Client: What surface does this nanobody cover on its target, a DUF402 domain-containing protein?

The target sequence: MRQRLIDRAKRALIRRLRTRYEMIQPIPTQGMFNFRCHENCVQYVRDRPGERLGIVETIYVDGDFPILHYLVHDLAAGTYREVTLGWLAPQHEYYLIRPVHPSDFDRIHAEFSRARADWAEEFVGWFGRAVLRIKPEDVL

The starting nanobody: QLQLVESGGGLVQAGGSMRLSCAASGSVGMYMDGWHRQAPGKQRELVAAILSGKTGYDDSVKGRFTISRDNTKNTVYLQMNSLKVEDTAVYYCARSVARGGGDEYWGQGTQVTVSS

Predicted structure:
């Protein structure tokens, strides 16, 4: 039952992305051996104060896996830079969600965790969270 | 909790081949696997990585090494061909897991020695 609810939540989330969100194609820019995209984006932006750079929340889809993922937004060019996966960037769909406000950069891990929890709560009800102990990271 | 166990290392003549294996105890969610190596007196370096079937390689091994994964055995492999003396190192497998704070898990390493 627990795994079936998780799989259903993932499918529902992917369906929402495909029907309601803009698909974008990031430019592979640098690779890290980690999944700390939120911290990587903040460091990347801070290392380049002369560029007009922001951070955006996205979700990419890799097979049956939706993944919360931050990209660097090149505001001057109107492009998005993949600064975490680099040459490992999956051939997959990135869906643009929202900009990450610069005031959140100093606590980017907390903002990333909040975003993950908000997404998970939309697709996993009280029973799944409280009784089956489904956590946000089980979904995305 | 997550355990990675390397095997397959040893002594090999230059020009030879060797396959390393890394057995994992399993992970849920998205993860990437990689092989790193550390030669004496040098920093540990990423050699090859795999994420969802997509692979990438350091330039020093591209065309000679192949990373692959058998999901039914939860095992990652590094096929090393045309081995050179400079490939001599301790080889480590590692996994980075998307869930749970982005933690990295490391095996204990296996020695690969390439003799001339």

Consultant: A largely hydrophobic patch of loops and strands, with some charged residues. Target Phe33 and Phe35 meet the binder's CDR1 and CDR3, and Phe33 also reaches its framework. CDR2 lies against target Asp62, Leu85, Leu88 and Gln91, while CDR3 forms salt bridges with target Arg36 and Asp138. Numbering runs sequentially along each chain, without an antibody scheme. All structures and effects on binding here are computed, so they are presumably sensible estimates, but none is a measurement.

Client: The first trial is E104S, in CDR3, where the glutamate forms a salt bridge with target Arg36. What happens?

Consultant: The edit is predicted to be helpful, and this variant becomes the current lead. Binder Ser104 gives up the bridge and only grazes target Phe33. The contacts don't explain the gain, though an exposed salt bridge is often worth little because water competes for both charges.

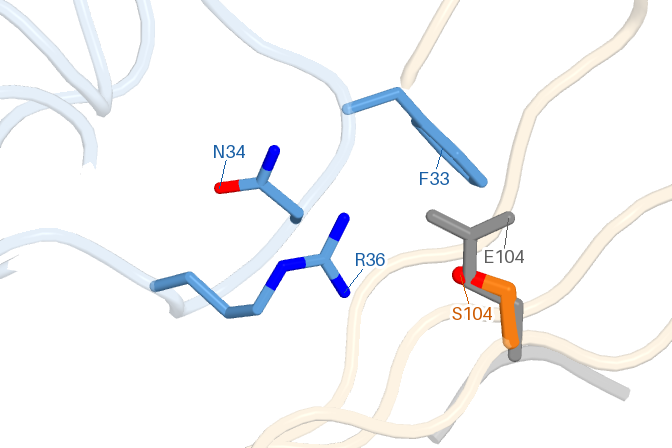
E104S near target Phe33, Asn34 and Arg36, with the old side chain gray, the new one orange and target residues blue. The close-ups each come from a single predicted structure, whose polar contacts are dashed; only those that persist from model to model count as bonds in the text.

Client: What about V97D? That CDR3 valine just brushes target Phe35.

Consultant: It is predicted to be harmful. The aspartate is equally peripheral, but contacts shift elsewhere. Binder Asp103 gains a salt bridge with target Arg36, while binder Arg99 loses its bridge to target Asp138 and binder Met30 leaves target Phe35. The added charge may rearrange CDR3.

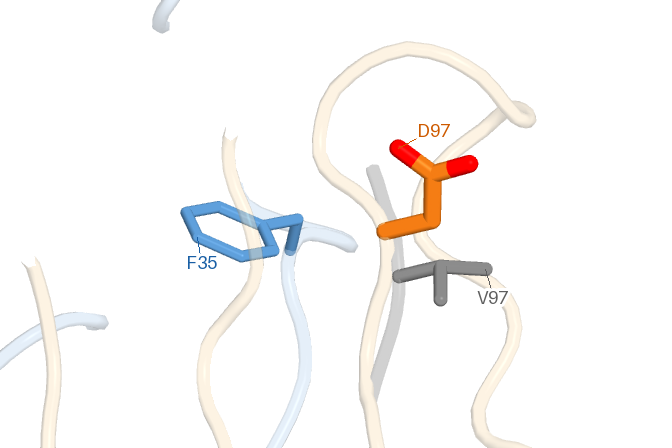
V97D beside target Phe35.

Client: A98F enlarges a CDR3 alanine resting against target Phe35. How does it fare?

Consultant: The prediction is that it's harmful. The new ring reaches target Phe35, Ile67 and Leu140, but binder Leu46 and Leu51 come away from target Phe33 and Leu88, respectively. Extra bulk here may lever other parts of the interface apart.

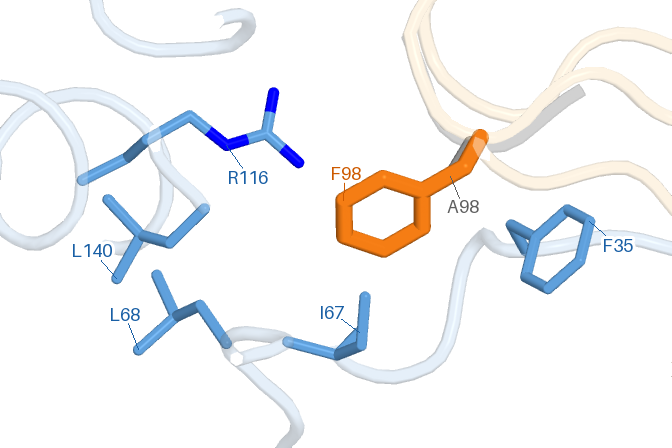
A98F with target Phe35, Ile67, Leu68, Arg116 and Leu140.

Client: And S96L/S104Q? In CDR3, Ser96 sits against target Phe33 and Phe35, and Ser104 skims the first of those rings.

Consultant: Together they are predicted to be very harmful. The binder can no longer be placed reliably on the target. Leucine may crowd the two rings, but its effect can't be separated from the glutamine's.

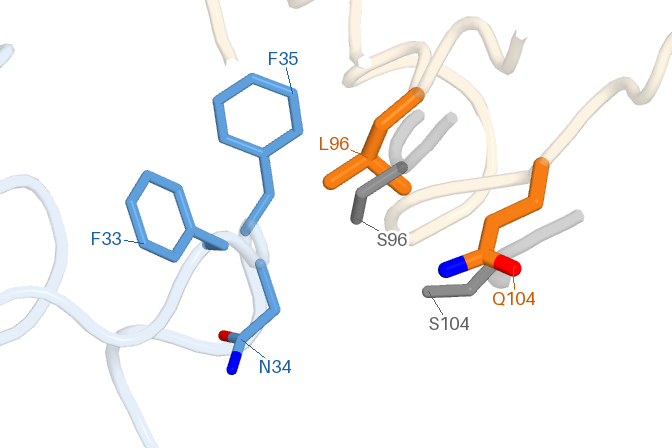
S96L/S104Q with target Phe33, Asn34 and Phe35.

Client: G34D/G101E replaces two glycines, one in CDR1 grazing target Phe33 and one in CDR3 grazing target Arg36. What follows?

Consultant: This pair is also predicted to be very harmful, leaving no dependable binding arrangement. Added negative charge or lost backbone freedom could be responsible, at either position.

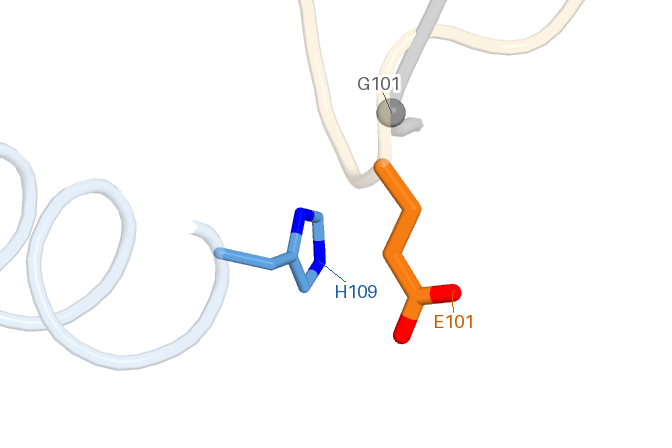
G101E with target His109.

Client: In CDR1, Met32 lies against target Phe33, Asn34 and Phe35. What does M32W do?

Consultant: It comes out as very harmful in the prediction, and the complex is too uncertain to read contacts from. A flexible methionine can probably mold itself around those rings in a way that a broad, rigid indole cannot.

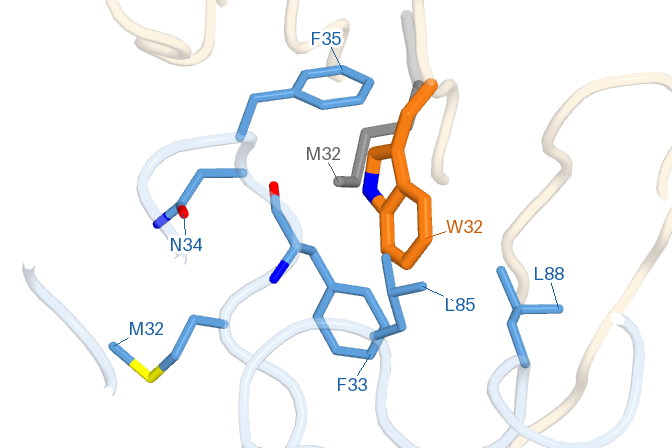
M32W with the target's own Met32, Phe33, Asn34, Phe35, Leu85 and Leu88.

Client: M32S/R99K shrinks that methionine and changes the CDR3 arginine, which touches target Glu137 and pairs with target Asp138. The result?

Consultant: Very harmful, by prediction, again without a trustworthy placement. Serine may leave a hydrophobic space empty, which would fit with tryptophan overfilling it. The lysine could also contribute, though it keeps the charge.

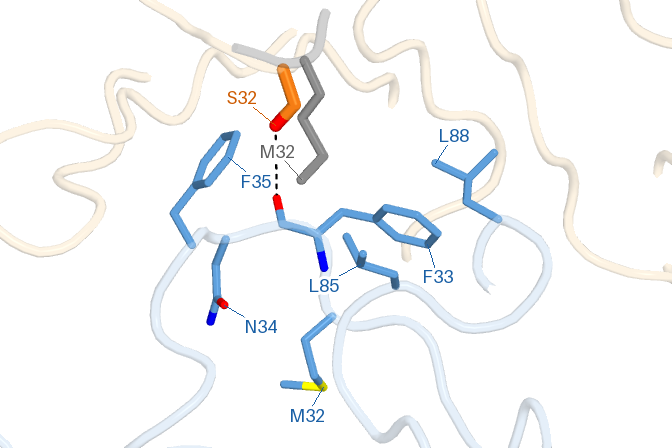
M32S with the target's own Met32, Phe33, Asn34, Phe35, Leu85 and Leu88.

Client: How about M30Y? This CDR1 methionine nestles among target Phe35, Phe65 and Ile67.

Consultant: That edit is predicted to be helpful, and it joins E104S in the current lead. Tyrosine keeps those contacts and also touches and hydrogen-bonds to target Tyr60 and Asp62. Binder Ser96 gains a hydrogen bond to the backbone of target Phe33, and the backbone of binder Ala98 gains one to target Arg116. A ring tipped with a hydroxyl seems well suited to a greasy pocket with a polar edge.

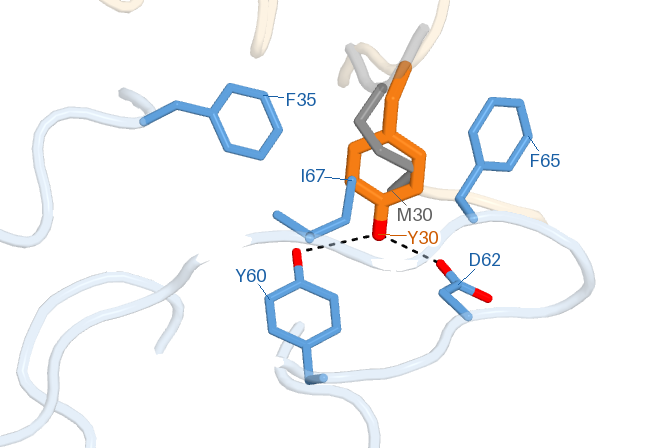
M30Y among target Phe35, Tyr60, Asp62, Phe65 and Ile67.

Client: Y30W/T55V changes that tyrosine and a CDR2 threonine at the fringe of target Trp87 and Leu88. How does it compare?

Consultant: The combination is predicted to be very harmful. Tryptophan touches the same pocket residues but lacks the hydrogen bonds to target Tyr60 and Asp62, and valine stays at the fringe. I suspect the lost bonds, though this trial alone can't separate the edits.

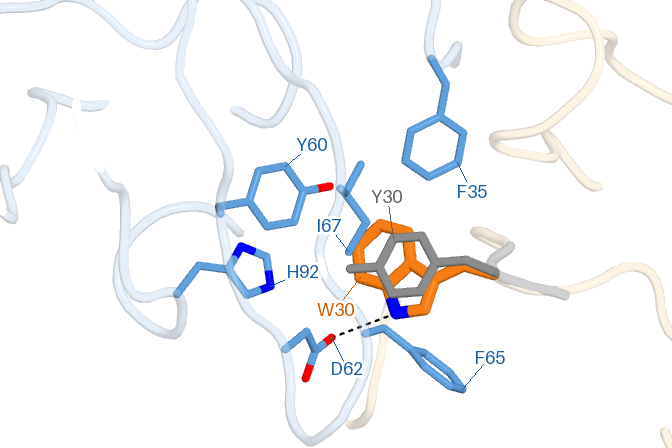
Y30W with target Phe35, Tyr60, Asp62, Phe65, Ile67 and His92.

Client: And Y57I, at a CDR2 tyrosine that scarcely reaches target Trp87?

Consultant: It is predicted to be harmless but brings no gain, so the current lead stays. Isoleucine makes the same faint contact, suggesting that the ring contributes little to the interface.

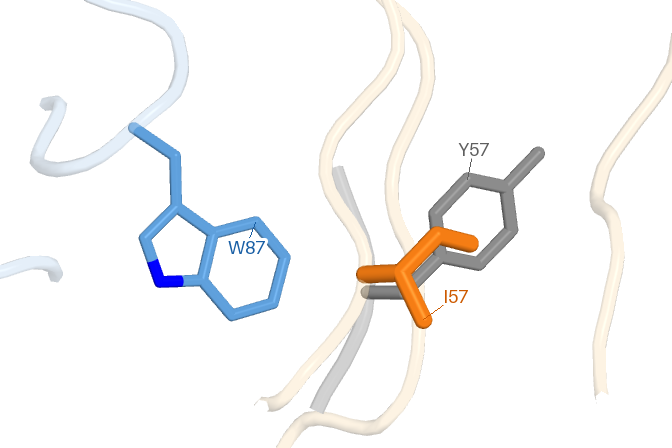
Y57I beside target Trp87.

Client: Y31L replaces a CDR1 tyrosine in glancing contact with target Phe35. Does it matter?

Consultant: The prediction is harmless, about level with the current lead, and the edit isn't kept. Leucine also just brushes that ring. Binder Met32 picks up target Leu88 while binder Ser96 stops resting against target Phe33, perhaps an even trade.

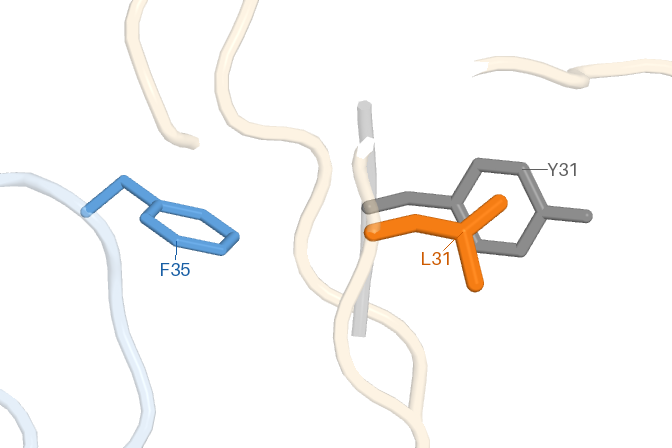
Y31L beside target Phe35.

Client: What about Y30W alone, replacing the tyrosine that bonds to target Tyr60 and Asp62?

Consultant: Even alone it is predicted to be very harmful, so T55V isn't needed to explain the earlier drop. The pocket contacts remain, but the hydroxyl's bonds vanish, as do those from binder Ser96 and Ala98. Aromatic bulk apparently can't substitute for a well-placed hydroxyl, and the larger ring may nudge CDR3.

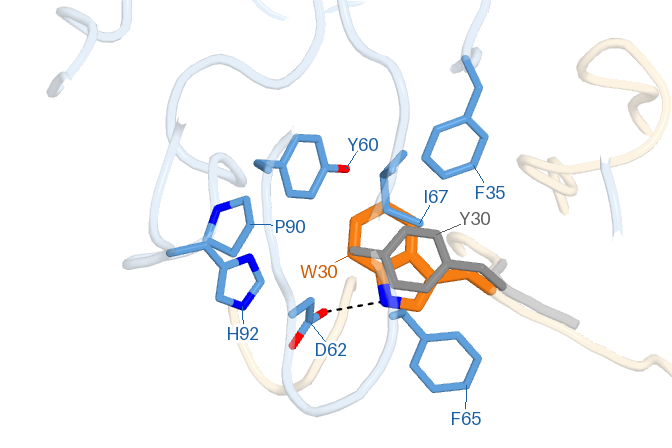
Y30W with target Phe35, Tyr60, Asp62, Phe65, Ile67, Pro90 and His92.

Client: Binder Asp33, in CDR1, has only slight contact with target Phe33. What comes of D33I?

Consultant: It is predicted to be very harmful, and no reliable complex emerges. So slight a contact doesn't explain that. The aspartate may instead support the shape of the binder's own loops.

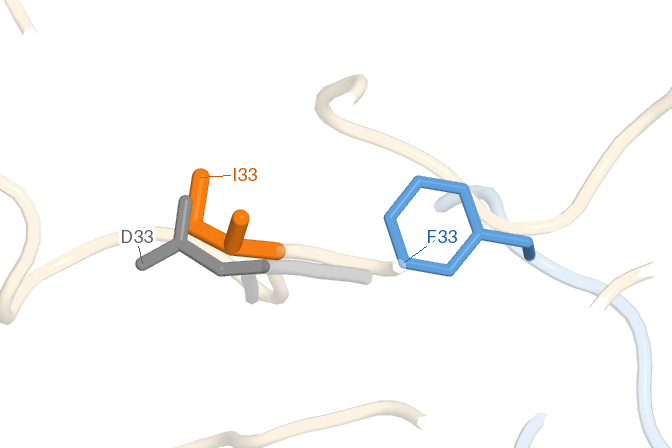
D33I near target Phe33, with the variant laid onto the earlier design's pose.

Client: Next door, binder Gly34 also skims target Phe33. How does G34R do?

Consultant: It is predicted to be harmless, with no real change, so the current lead keeps glycine. Arginine lies along target Phe33 and hydrogen-bonds to its backbone, but binder His36 and Ala94 lose their contacts with that residue. The gains and losses plausibly cancel.

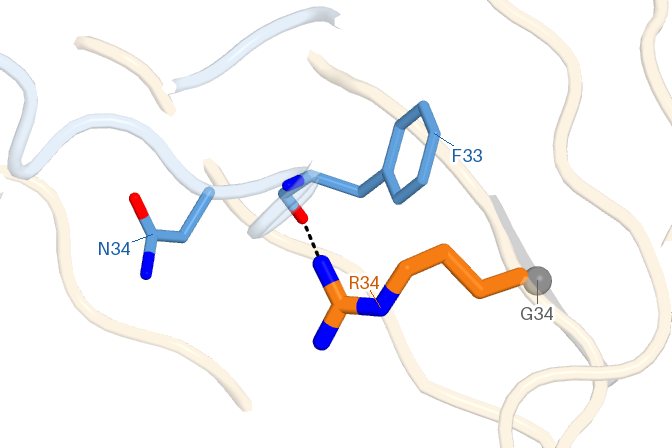
G34R with target Phe33 and Asn34.

Client: And Y31L/G34E, at the CDR1 positions that lightly touch target Phe35 and Phe33?

Consultant: Here the predicted effect is very harmful. Leucine has no consistent contact, and glutamate hardly reaches target Phe33. Binder Met32, His36 and Leu51 lose target Asn34, Phe33 and Leu88, respectively. Since Y31L alone is tolerated, glutamate is the likelier cause. Arginine fits here and both variants with an acid fare badly, which points to negative charge more than size.

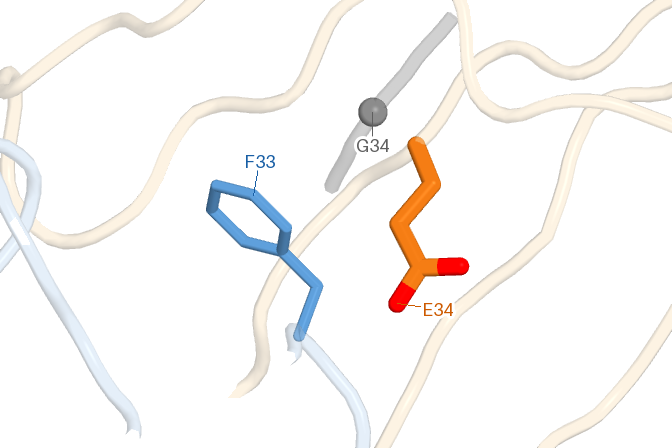
G34E beside target Phe33.

Client: G53S/K54S is in CDR2. The glycine has no lasting contact, and in the current lead the lysine hydrogen-bonds to the backbone of target Ala89. What happens?

Consultant: The pair is predicted to be helpful, and both edits enter the current lead. Binder Ser53 hydrogen-bonds to target Asp62 through backbone and side chain, and also to the backbone of target Gly63. Binder Ser54 rests on target Gln91, and binder Ser52 now bonds to target Asp62 through its backbone. This network probably outweighs the hydrogen bonds lost at binder Ser96 and Ala98, though neither edit can take the credit alone.

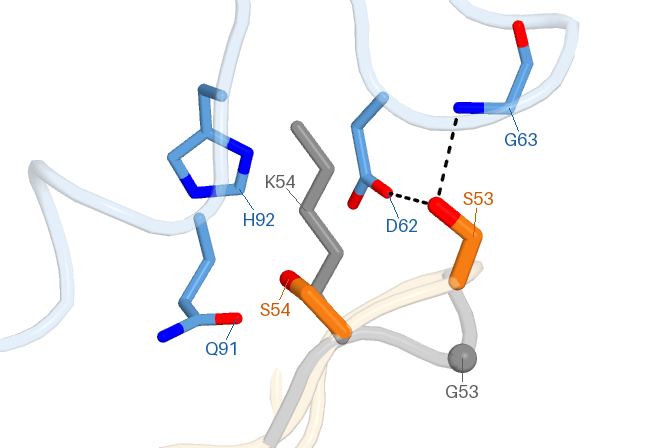
G53S/K54S with target Asp62, Gly63, Gln91 and His92, with the old binder laid onto the new pose.

Client: Besides that backbone bond, binder Ser52 touches target Phe65. What does S52K do?

Consultant: Lysine is predicted to be harmful there. It keeps both contacts, but binder Tyr30 loses its hydrogen bond to target Tyr60, and binder Met32 leaves target Leu85. The longer side chain may disturb the seating of nearby CDR1.

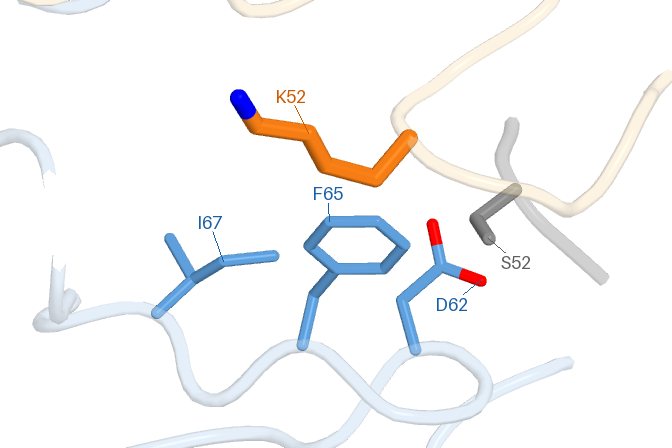
S52K with target Asp62, Phe65 and Ile67.

Client: And S54G/S96T? The CDR2 serine touches target Gln91, and the CDR3 serine touches target Phe33 and Phe35.

Consultant: These edits are predicted to be harmful, so neither is kept. Glycine nearly loses touch with target Gln91, while threonine hydrogen-bonds to the backbone of target Phe33 and lies against target Asn34 and Phe35. Binder Tyr30 and Ser53 lose their bonds to target Tyr60 and Gly63, respectively. Those losses may explain the drop, and either edit could cause them.

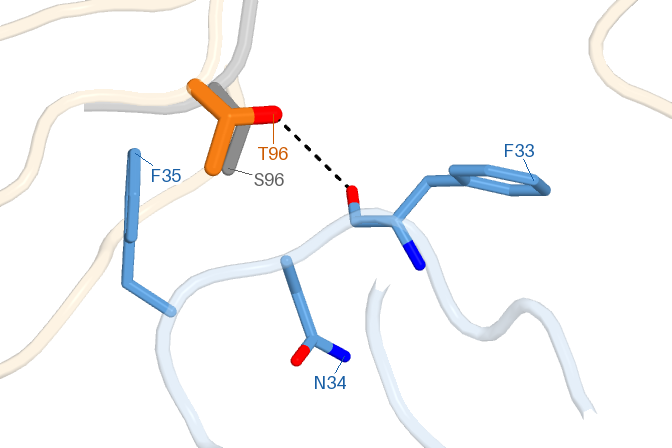
S96T with target Phe33, Asn34 and Phe35.

Client: Which design ranks highest overall?

Consultant: The one carrying M30Y/G53S/K54S/E104S. It is predicted to be far better than the start, with a confidently modelled interface.

Its sequence: QLQLVESGGGLVQAGGSMRLSCAASGSVGYYMDGWHRQAPGKQRELVAAILSSSTGYDDSVKGRFTISRDNTKNTVYLQMNSLKVEDTAVYYCARSVARGGGDSYWGQGTQVTVSS

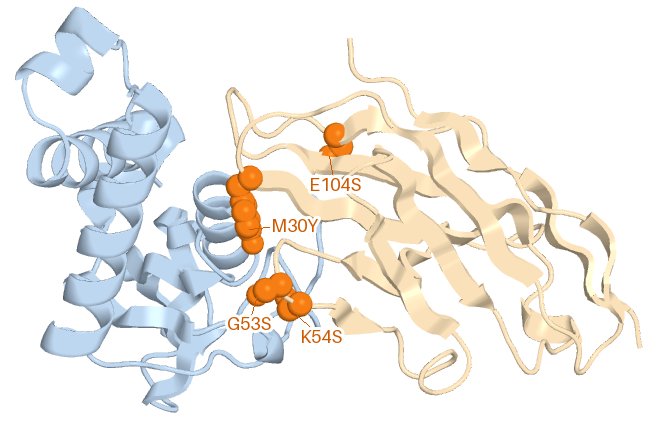
The whole final complex, with the target pale blue, the binder pale orange and side chains that differ from the start as orange spheres.

Client: So what does this target want from a binder?

Consultant: The predictions favor a snug hydrophobic center with hydrogen bonds around target Asp62. At binder position 30 that means tyrosine, whose ring fills the pocket while its hydroxyl reaches target Tyr60 and Asp62. In CDR2 it means small, polar serines at 52 to 54, beside Leu51, which covers target Leu88.

Around target Phe33 and Phe35, they favor a flexible methionine at binder position 32 and small side chains at 96 and 98, supported by binder His36, Leu46 and Ala94. Binder Arg99 retains its salt bridge to target Asp138, while position 104 does better with serine than glutamate. Positions 31 and 57 tolerate the aliphatic replacements tried.

They disfavor tryptophan at binder position 30 or 32, isoleucine at 33, lysine at 52, aspartate at 97, phenylalanine at 98 and probably any acid at 34. Across the site, an added contact is expected to help only if it is worth more than those it displaces.